Engineer: What is the starting design, and how does it sit on its target?

Analyst: It is a helical minibinder against a bacterial AraC family transcriptional regulator, possibly a single domain of that protein. The structures are computed, and every effect described comes from a predicted interface score rather than a measurement.

Engineer: The target sequence is: MRIEEIARKSGMSVSGFHHHFKAVTAMSPLQFQKQLRLQEARRLMLSERLDAASAGFRVGYNDASHFNREYKRHFGLPPLRDVERLWENADRVV

The starting binder is: MPFSNFLTLAELASEFRQNPESFKEAYVEYRKARARERGEEPPPEEDIRKNIENDPEAQSFYRGLLAIAILAQAEQ

This is the structural model for those sequences.
Amino acid sequence: MRIEEIARKSGMSVSGFHHHFKAVTAMSPLQFQKQLRLQEARRLMLSERLDAASAGFRVGYNDASHFNREYKRHFGLPPLRDVERLWENADRVV
Amino acid sequence: MPFSNFLTLAELASEFRQNPESFKEAYVEYRKARARERGEEPPPEEDIRKNIENDPEAQSFYRGLLAIAILAQAEQ
Repeated sequence: MRIEEIARKSGMSVSGFHHHFKAVTAMSPLQFQKQLRLQEARRLMLSERLDAASAGFRVGYNDASHFNREYKRHFGLPPLRDVERLWENADRVV
Repeated sequence: MPFSNFLTLAELASEFRQNPESFKEAYVEYRKARARERGEEPPPEEDIRKNIENDPEAQSFYRGLLAIAILAQAEQ
């Protein structure tokens, strides 16, 4: 959905939408959208045991290399390494 | 940059869309989170609630929360 459509549904001008969105989130709508997708992909891999390509596809990526790059930029590790690390630490329950 | 607000804001926005009565609680949580990020003490929760209808920042937050809710819905 384009930003203009989202702004219209919210009853704001495009500039008003960006202003209030950034005032609250400290990020652009596009940055926020990417983080929603990456957080859901991580959840799918950890909770539903999807592989990285499947998780990336599920959340809207159609290029595994693009997904891996964006994931690493956000979480600090590629998807497989992040999941392996977290699974190796699974016994850290209190 | 810590994104403790990101997932919380997405959840508050979803809850607000389903139940607009949750707005006051969402604003209180936002004020607390913002104060922590700035290294400030938030006002007492009761003072935030008492003044919310006359607080221009609460009105700006309402519009931002609505914007987040619509964006998050469009991703589903």

Which parts meet?

Analyst: Mainly the binder's first and fourth helices. On the first, F6 lies against target M27, F32, Q35, L36 and Q39. The fourth runs along a largely hydrophobic surface including target F17, F21 and F32, with polar links from binder S60 to target H20 and from binder E75 to target Q33 and R37.

Engineer: Take Y30H, G64R, I70Y and E75V together. Y30 and G64 graze target V24, I70 meets target I6, K9 and S10, and E75 makes those polar links. What happens?

Analyst: The mutant scores far below the start, with no reliable placement on the target. Crowding by arginine or the lost salt bridge could contribute, but no substitution can be singled out.

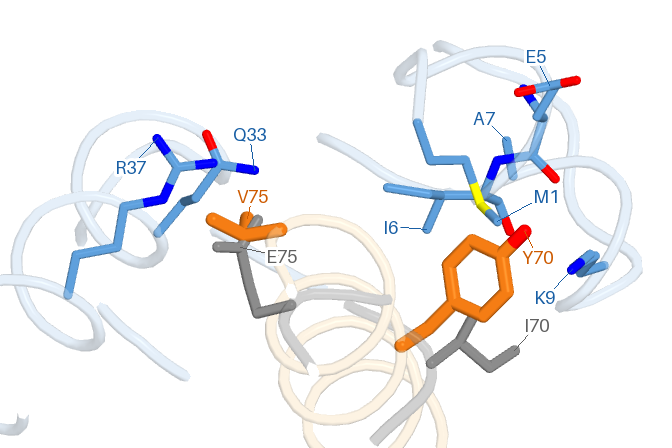
E75V and I70Y, laid onto the earlier pose near target I6, K9, Q33 and R37, with old side chains gray, new ones orange and target residues blue. Dashes in these pictures mark polar contacts in a single prediction; a bond that most other predictions lack is treated as absent in the text.

Engineer: What about F6Q, L71I and A72F? F6 covers the patch around target F32, L71 meets target F21, P29 and F32, and A72 brushes target L36.

Analyst: Predicted binding is much weaker, and the pose becomes uncertain. Trading an aromatic ring for a polar amide while reshaping two other side chains may spoil the hydrophobic fit.

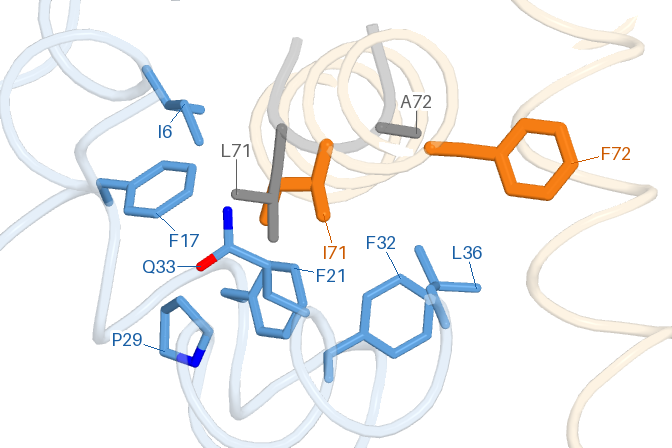
L71I and A72F near target F21, P29, F32 and L36.

Engineer: And F3N with S60H? F3 just reaches target M27, while S60 hydrogen-bonds to target H20.

Analyst: The pair is predicted to be very harmful, leaving no dependable complex. Histidine may be too large beside target H20, though F3N could also be responsible.

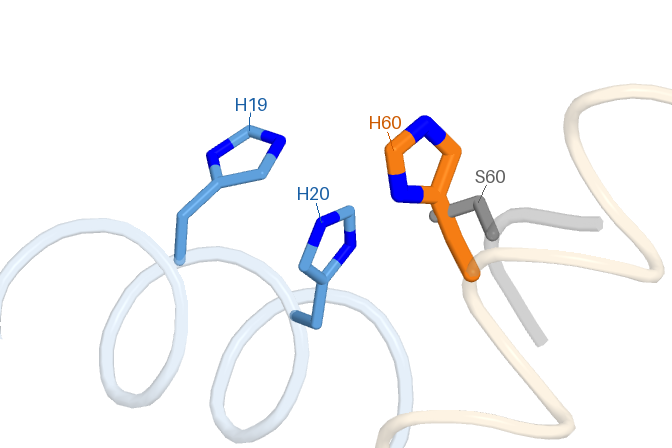
S60H, laid onto the earlier pose beside target H19 and H20.

Engineer: How does F6L fare alone, replacing the ring that spans target M27, F32, Q35, L36 and Q39?

Analyst: It scores below the start. Leucine keeps target M27, F32 and Q35 but loses L36 and Q39, so it probably covers too little of this broad patch.

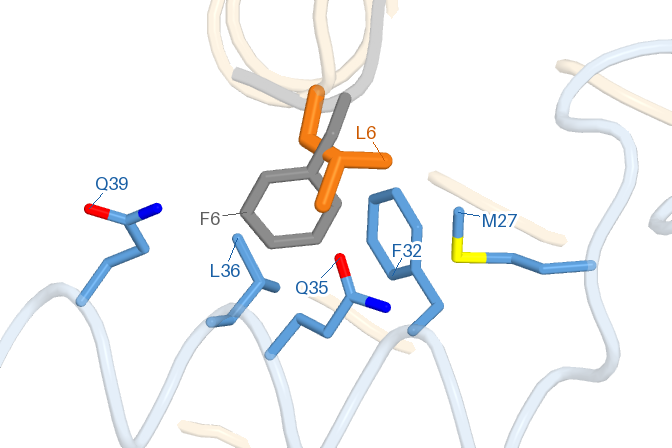
F6L among target M27, F32, Q35, L36 and Q39.

Engineer: G64I adds a side chain on the fourth helix, where glycine only skims target H20 and V24. What does that do?

Analyst: The modelled interaction gets stronger, and this becomes the working design. Isoleucine nestles against target M12, H20, F21 and V24, apparently filling a hydrophobic hollow that glycine leaves empty.

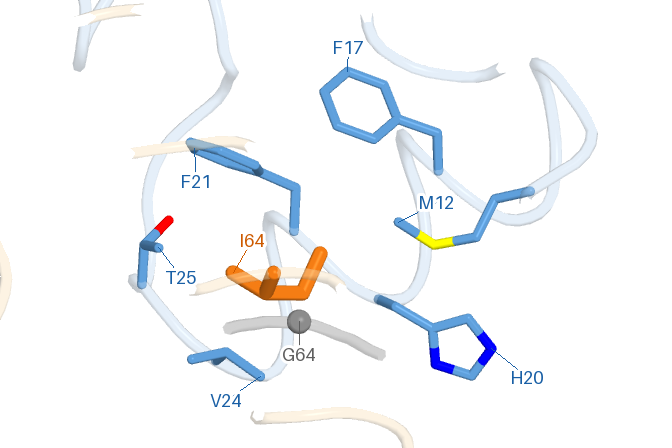
G64I beside target M12, H20, F21 and V24.

Engineer: Now E45D, R63T and I64G. E45 has no lasting target contact, R63 touches target M12, and I64 sits in that hollow.

Analyst: This falls far below the working design and has no trustworthy pose. Emptying the hollow is a likely cause, although the other substitutions may add to it.

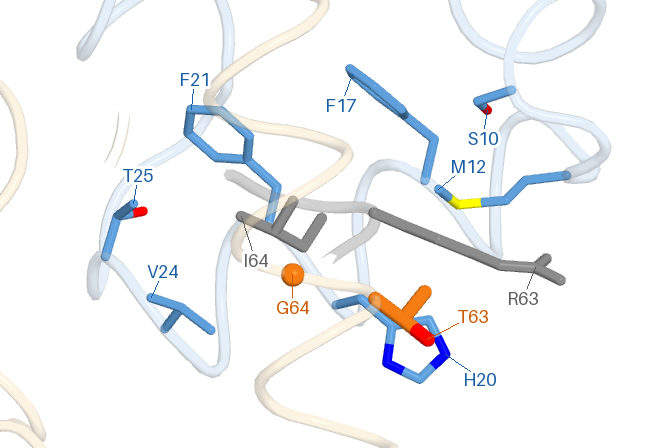
I64G and R63T near target S10, M12, H20 and F21.

Engineer: What if I64A alone puts a methyl group where isoleucine meets target M12, H20, F21 and V24?

Analyst: It is predicted to bind far more weakly, without a settled position. A methyl probably cannot fill the space, though that doesn't explain why the start holds a pose with glycine.

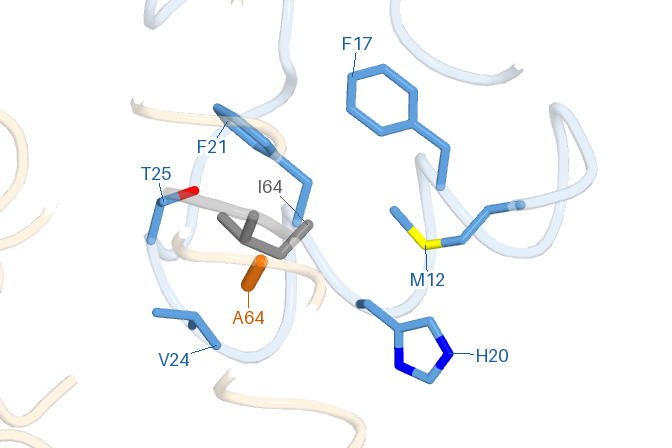
I64A facing target M12, H20, F21 and V24.

Engineer: Consider A10V with E75A. Binder A10 lightly touches target F32 and L36; E75 hydrogen-bonds to target Q33 and forms a salt bridge with target R37.

Analyst: Together they are predicted to be helpful, and both enter the working design. V10 now rests firmly against target F32 and L36, and A75 meets target L36. Added hydrophobic contact may outweigh the lost polar links. The salt bridge appears dispensable here, but neither substitution can take sole credit.

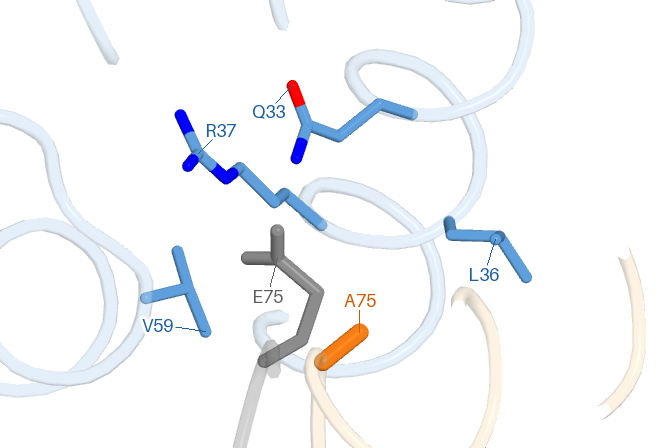
E75A near target Q33, L36 and R37.

Engineer: How about L9F, I68D and L71M? L9 touches target V24 and T25, I68 target F21 and F32, and L71 target I6, F21 and Q33.

Analyst: The modelled interaction gets much weaker, and no convincing arrangement emerges. I68D is the chief suspect, since burying a charge against phenylalanines is costly, but it isn't isolated.

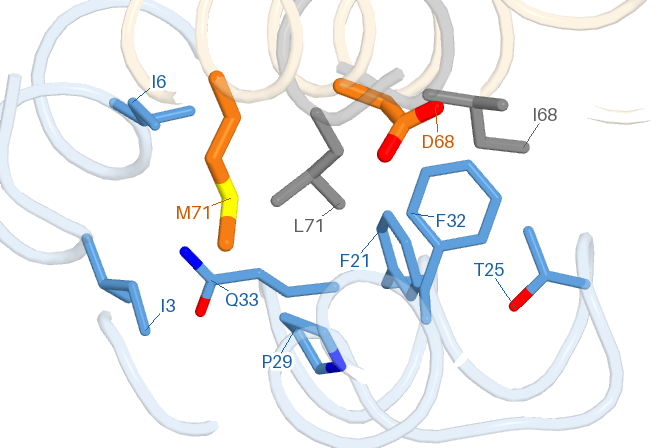
L71M and I68D near target I6, F21, F32 and Q33.

Engineer: I64Y puts an aromatic ring in the hollow, where isoleucine now also reaches target F17. What is the result?

Analyst: The mutant scores far below the working design and cannot be placed reliably. Tyrosine is probably too bulky, and its hydroxyl may lack a partner. Alongside glycine and alanine, this suggests a hollow suited to a medium-sized aliphatic side chain.

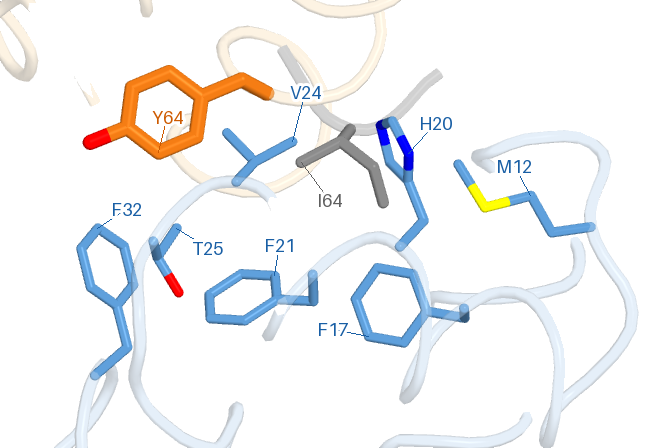
I64Y among target M12, F17, H20, F21 and V24.

Engineer: And L7D with P44S? L7 now only brushes target Q39, and P44 makes no regular target contact.

Analyst: They are predicted to be harmless, with no real gain, so neither is kept. D7 still just grazes target Q39 and S44 stays uninvolved, which suggests tolerant, peripheral positions.

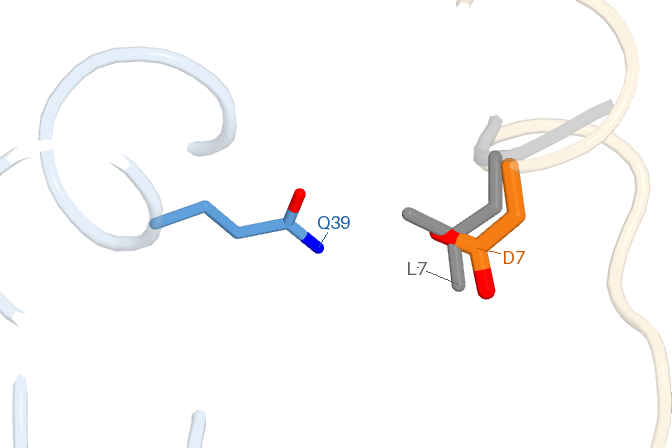
L7D beside target Q39.

Engineer: What do F6Y, A67Q and L71M do? F6 lies on the patch around target L36, A67 against target F17, and L71 against target I6, F21 and Q33.

Analyst: Predicted binding is far weaker. Y6 loses target L36, M71 shifts from target I6 toward P29 and L36, and Q67 still meets target F17, which binder I64 no longer reaches. The longer glutamine may displace the helix, though all three could matter.

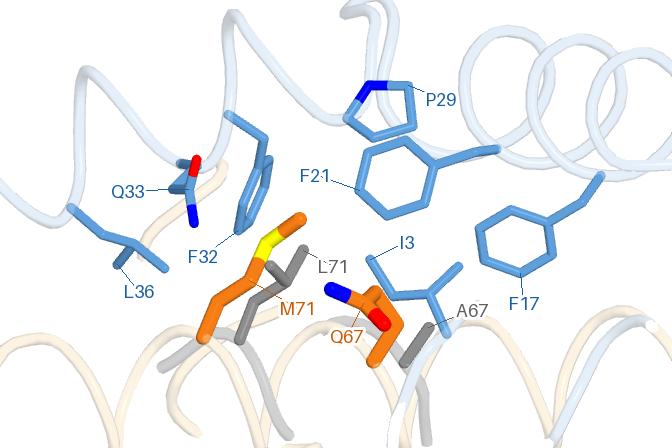
L71M and A67Q near target F17, F21, P29 and L36.

Engineer: Suppose F6Y comes with F61W and A72W. F6 has the same patch, F61 touches target V24, and A72 target L36.

Analyst: That combination is predicted to be very harmful. All three keep their partners, and Y6 even adds a hydrogen bond to the backbone of target L36. The contacts don't explain the drop.

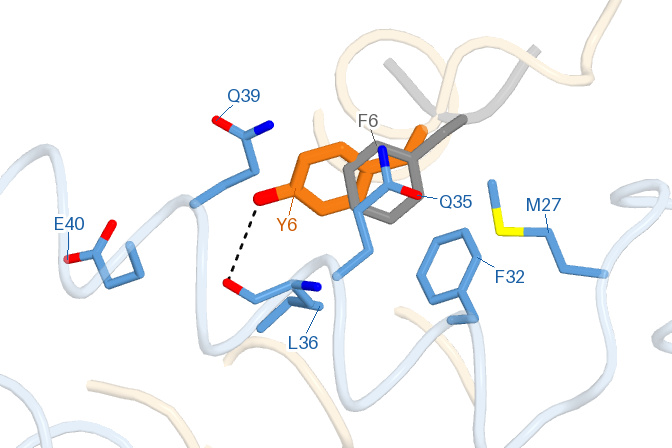
F6Y among target F32, Q35, L36 and Q39.

Engineer: Then Q18S, S22V and R63K. Q18 and S22 have no steady partners on the target; R63 touches target S10 and M12 and hydrogen-bonds to the backbone of target S10 and G11.

Analyst: This mutant scores above the working design and replaces it. K63 stays against target S10 and M12 without those hydrogen bonds, binder L9 gains target F32, and S18 and V22 remain off the interface. The reason is unclear; a subtle change in the binder's own fold is possible.

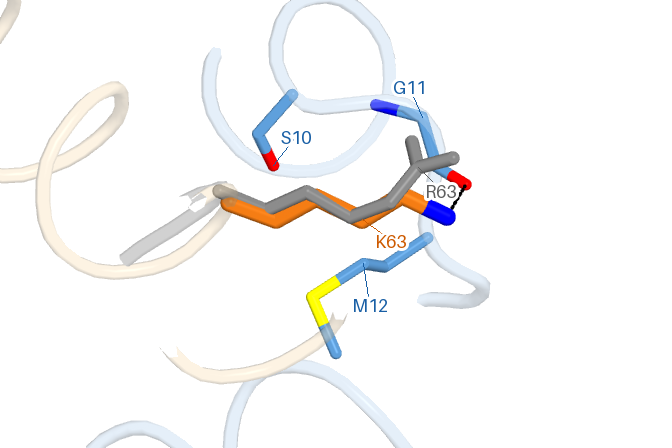
R63K beside target S10, G11 and M12.

Engineer: I70E introduces a charge where isoleucine touches target I6. How does it compare?

Analyst: The modelled interaction is essentially unchanged, and I70 stays. Glutamate keeps target I6 and forms salt bridges with target R2 and K9. These may only just repay the cost of stripping water from the charges.

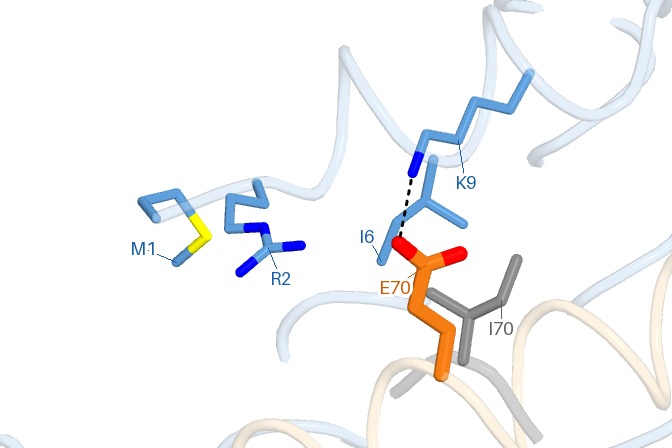
I70E near target R2, I6 and K9.

Engineer: What about F61I and A67T, where F61 touches target V24 and A67 target F17?

Analyst: The mutant is predicted to bind much more weakly. Both retain their partners and T67 adds target I6, but binder Y30, K63 and I64 lose target V24, M12 and F17 respectively. As with glutamine, a larger residue at 67 may lift the helix, though losing the F61 ring could also contribute.

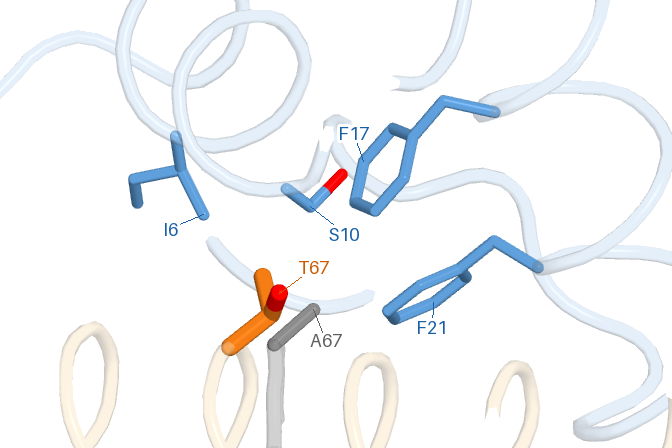
A67T near target I6, S10, F17 and F21.

Engineer: Take S4M, L7D, S60A and A74L. S4 and A74 have no consistent target contact, L7 grazes target Q39, and S60 rests against target H20.

Analyst: The modelled interaction gets stronger, and all four join the working design. D7 hydrogen-bonds to target Q39, A60 keeps target H20, L74 brushes target M1 and I6, and M4 makes no lasting contact. Alanine and leucine may stabilize the fourth helix. L7D came with no gain earlier, so its role is uncertain.

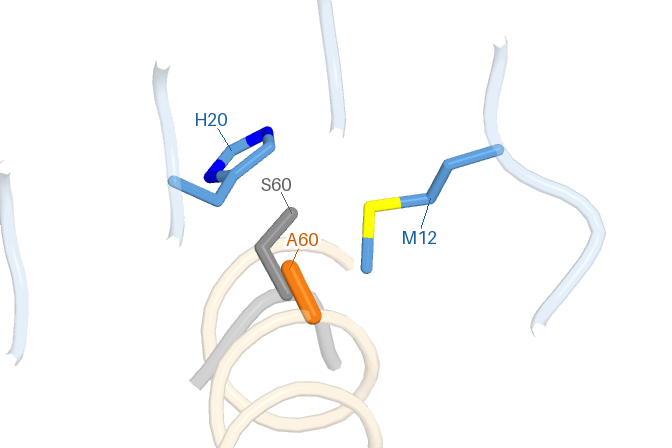
S60A near target M12 and H20.

Engineer: And L9A, I64G and A75L? L9 touches target T25, I64 fills the hollow, and A75 meets target L36 and R37.

Analyst: It scores far below the working design, with no credible pose. That fits the earlier results of shrinking I64, although the other substitutions may share the blame.

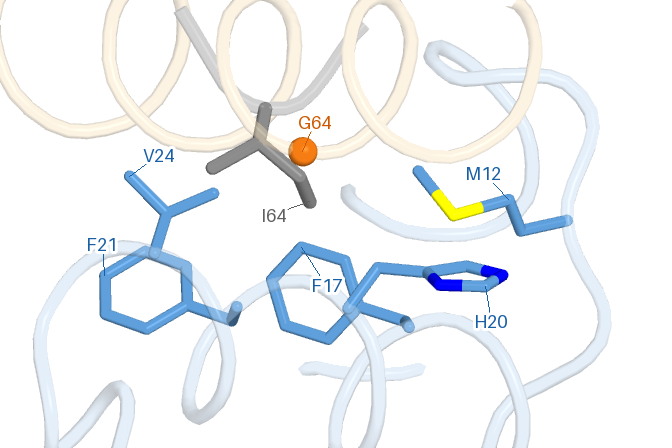
I64G facing target M12, F17, H20, F21 and V24.

Engineer: Which design comes out best overall?

Analyst: The one carrying S4M, L7D, A10V, Q18S, S22V, S60A, R63K, G64I, A74L and E75A. It scores far above the start, and its interface is predicted with confidence.

Its sequence is: MPFMNFDTLVELASEFRSNPEVFKEAYVEYRKARARERGEEPPPEEDIRKNIENDPEAQAFYKILLAIAILAQLAQ

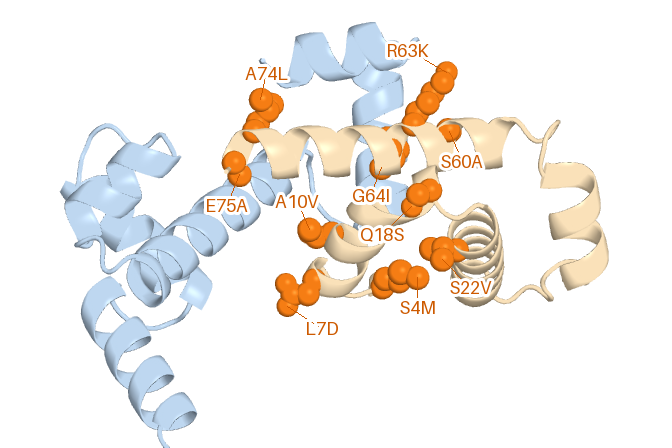
The whole final complex, with the target pale blue, the binder pale orange and side chains differing from the start as orange spheres.

Engineer: So what does this target want from a binder?

Analyst: The predictions favor closely fitted hydrophobic side chains. The clearest cases are isoleucine at binder position 64, in the hollow of target M12, F17, H20, F21 and V24, and phenylalanine at 6, across the patch around target F32 and L36.

Less certainly, since the evidence comes from combined substitutions, they favor valine at 10, phenylalanine at 61, alanine at 60, 67 and 75, and aliphatic I68 and L71 against target F21. Positions 7 and 70 tolerate acidic residues near polar partners, but extra salt bridges or hydrogen bonds need not improve predicted binding. The predictions argue against shrinking 64 or making it tyrosine, against leucine at 6, and probably against enlarging 67 or burying a charge at 68.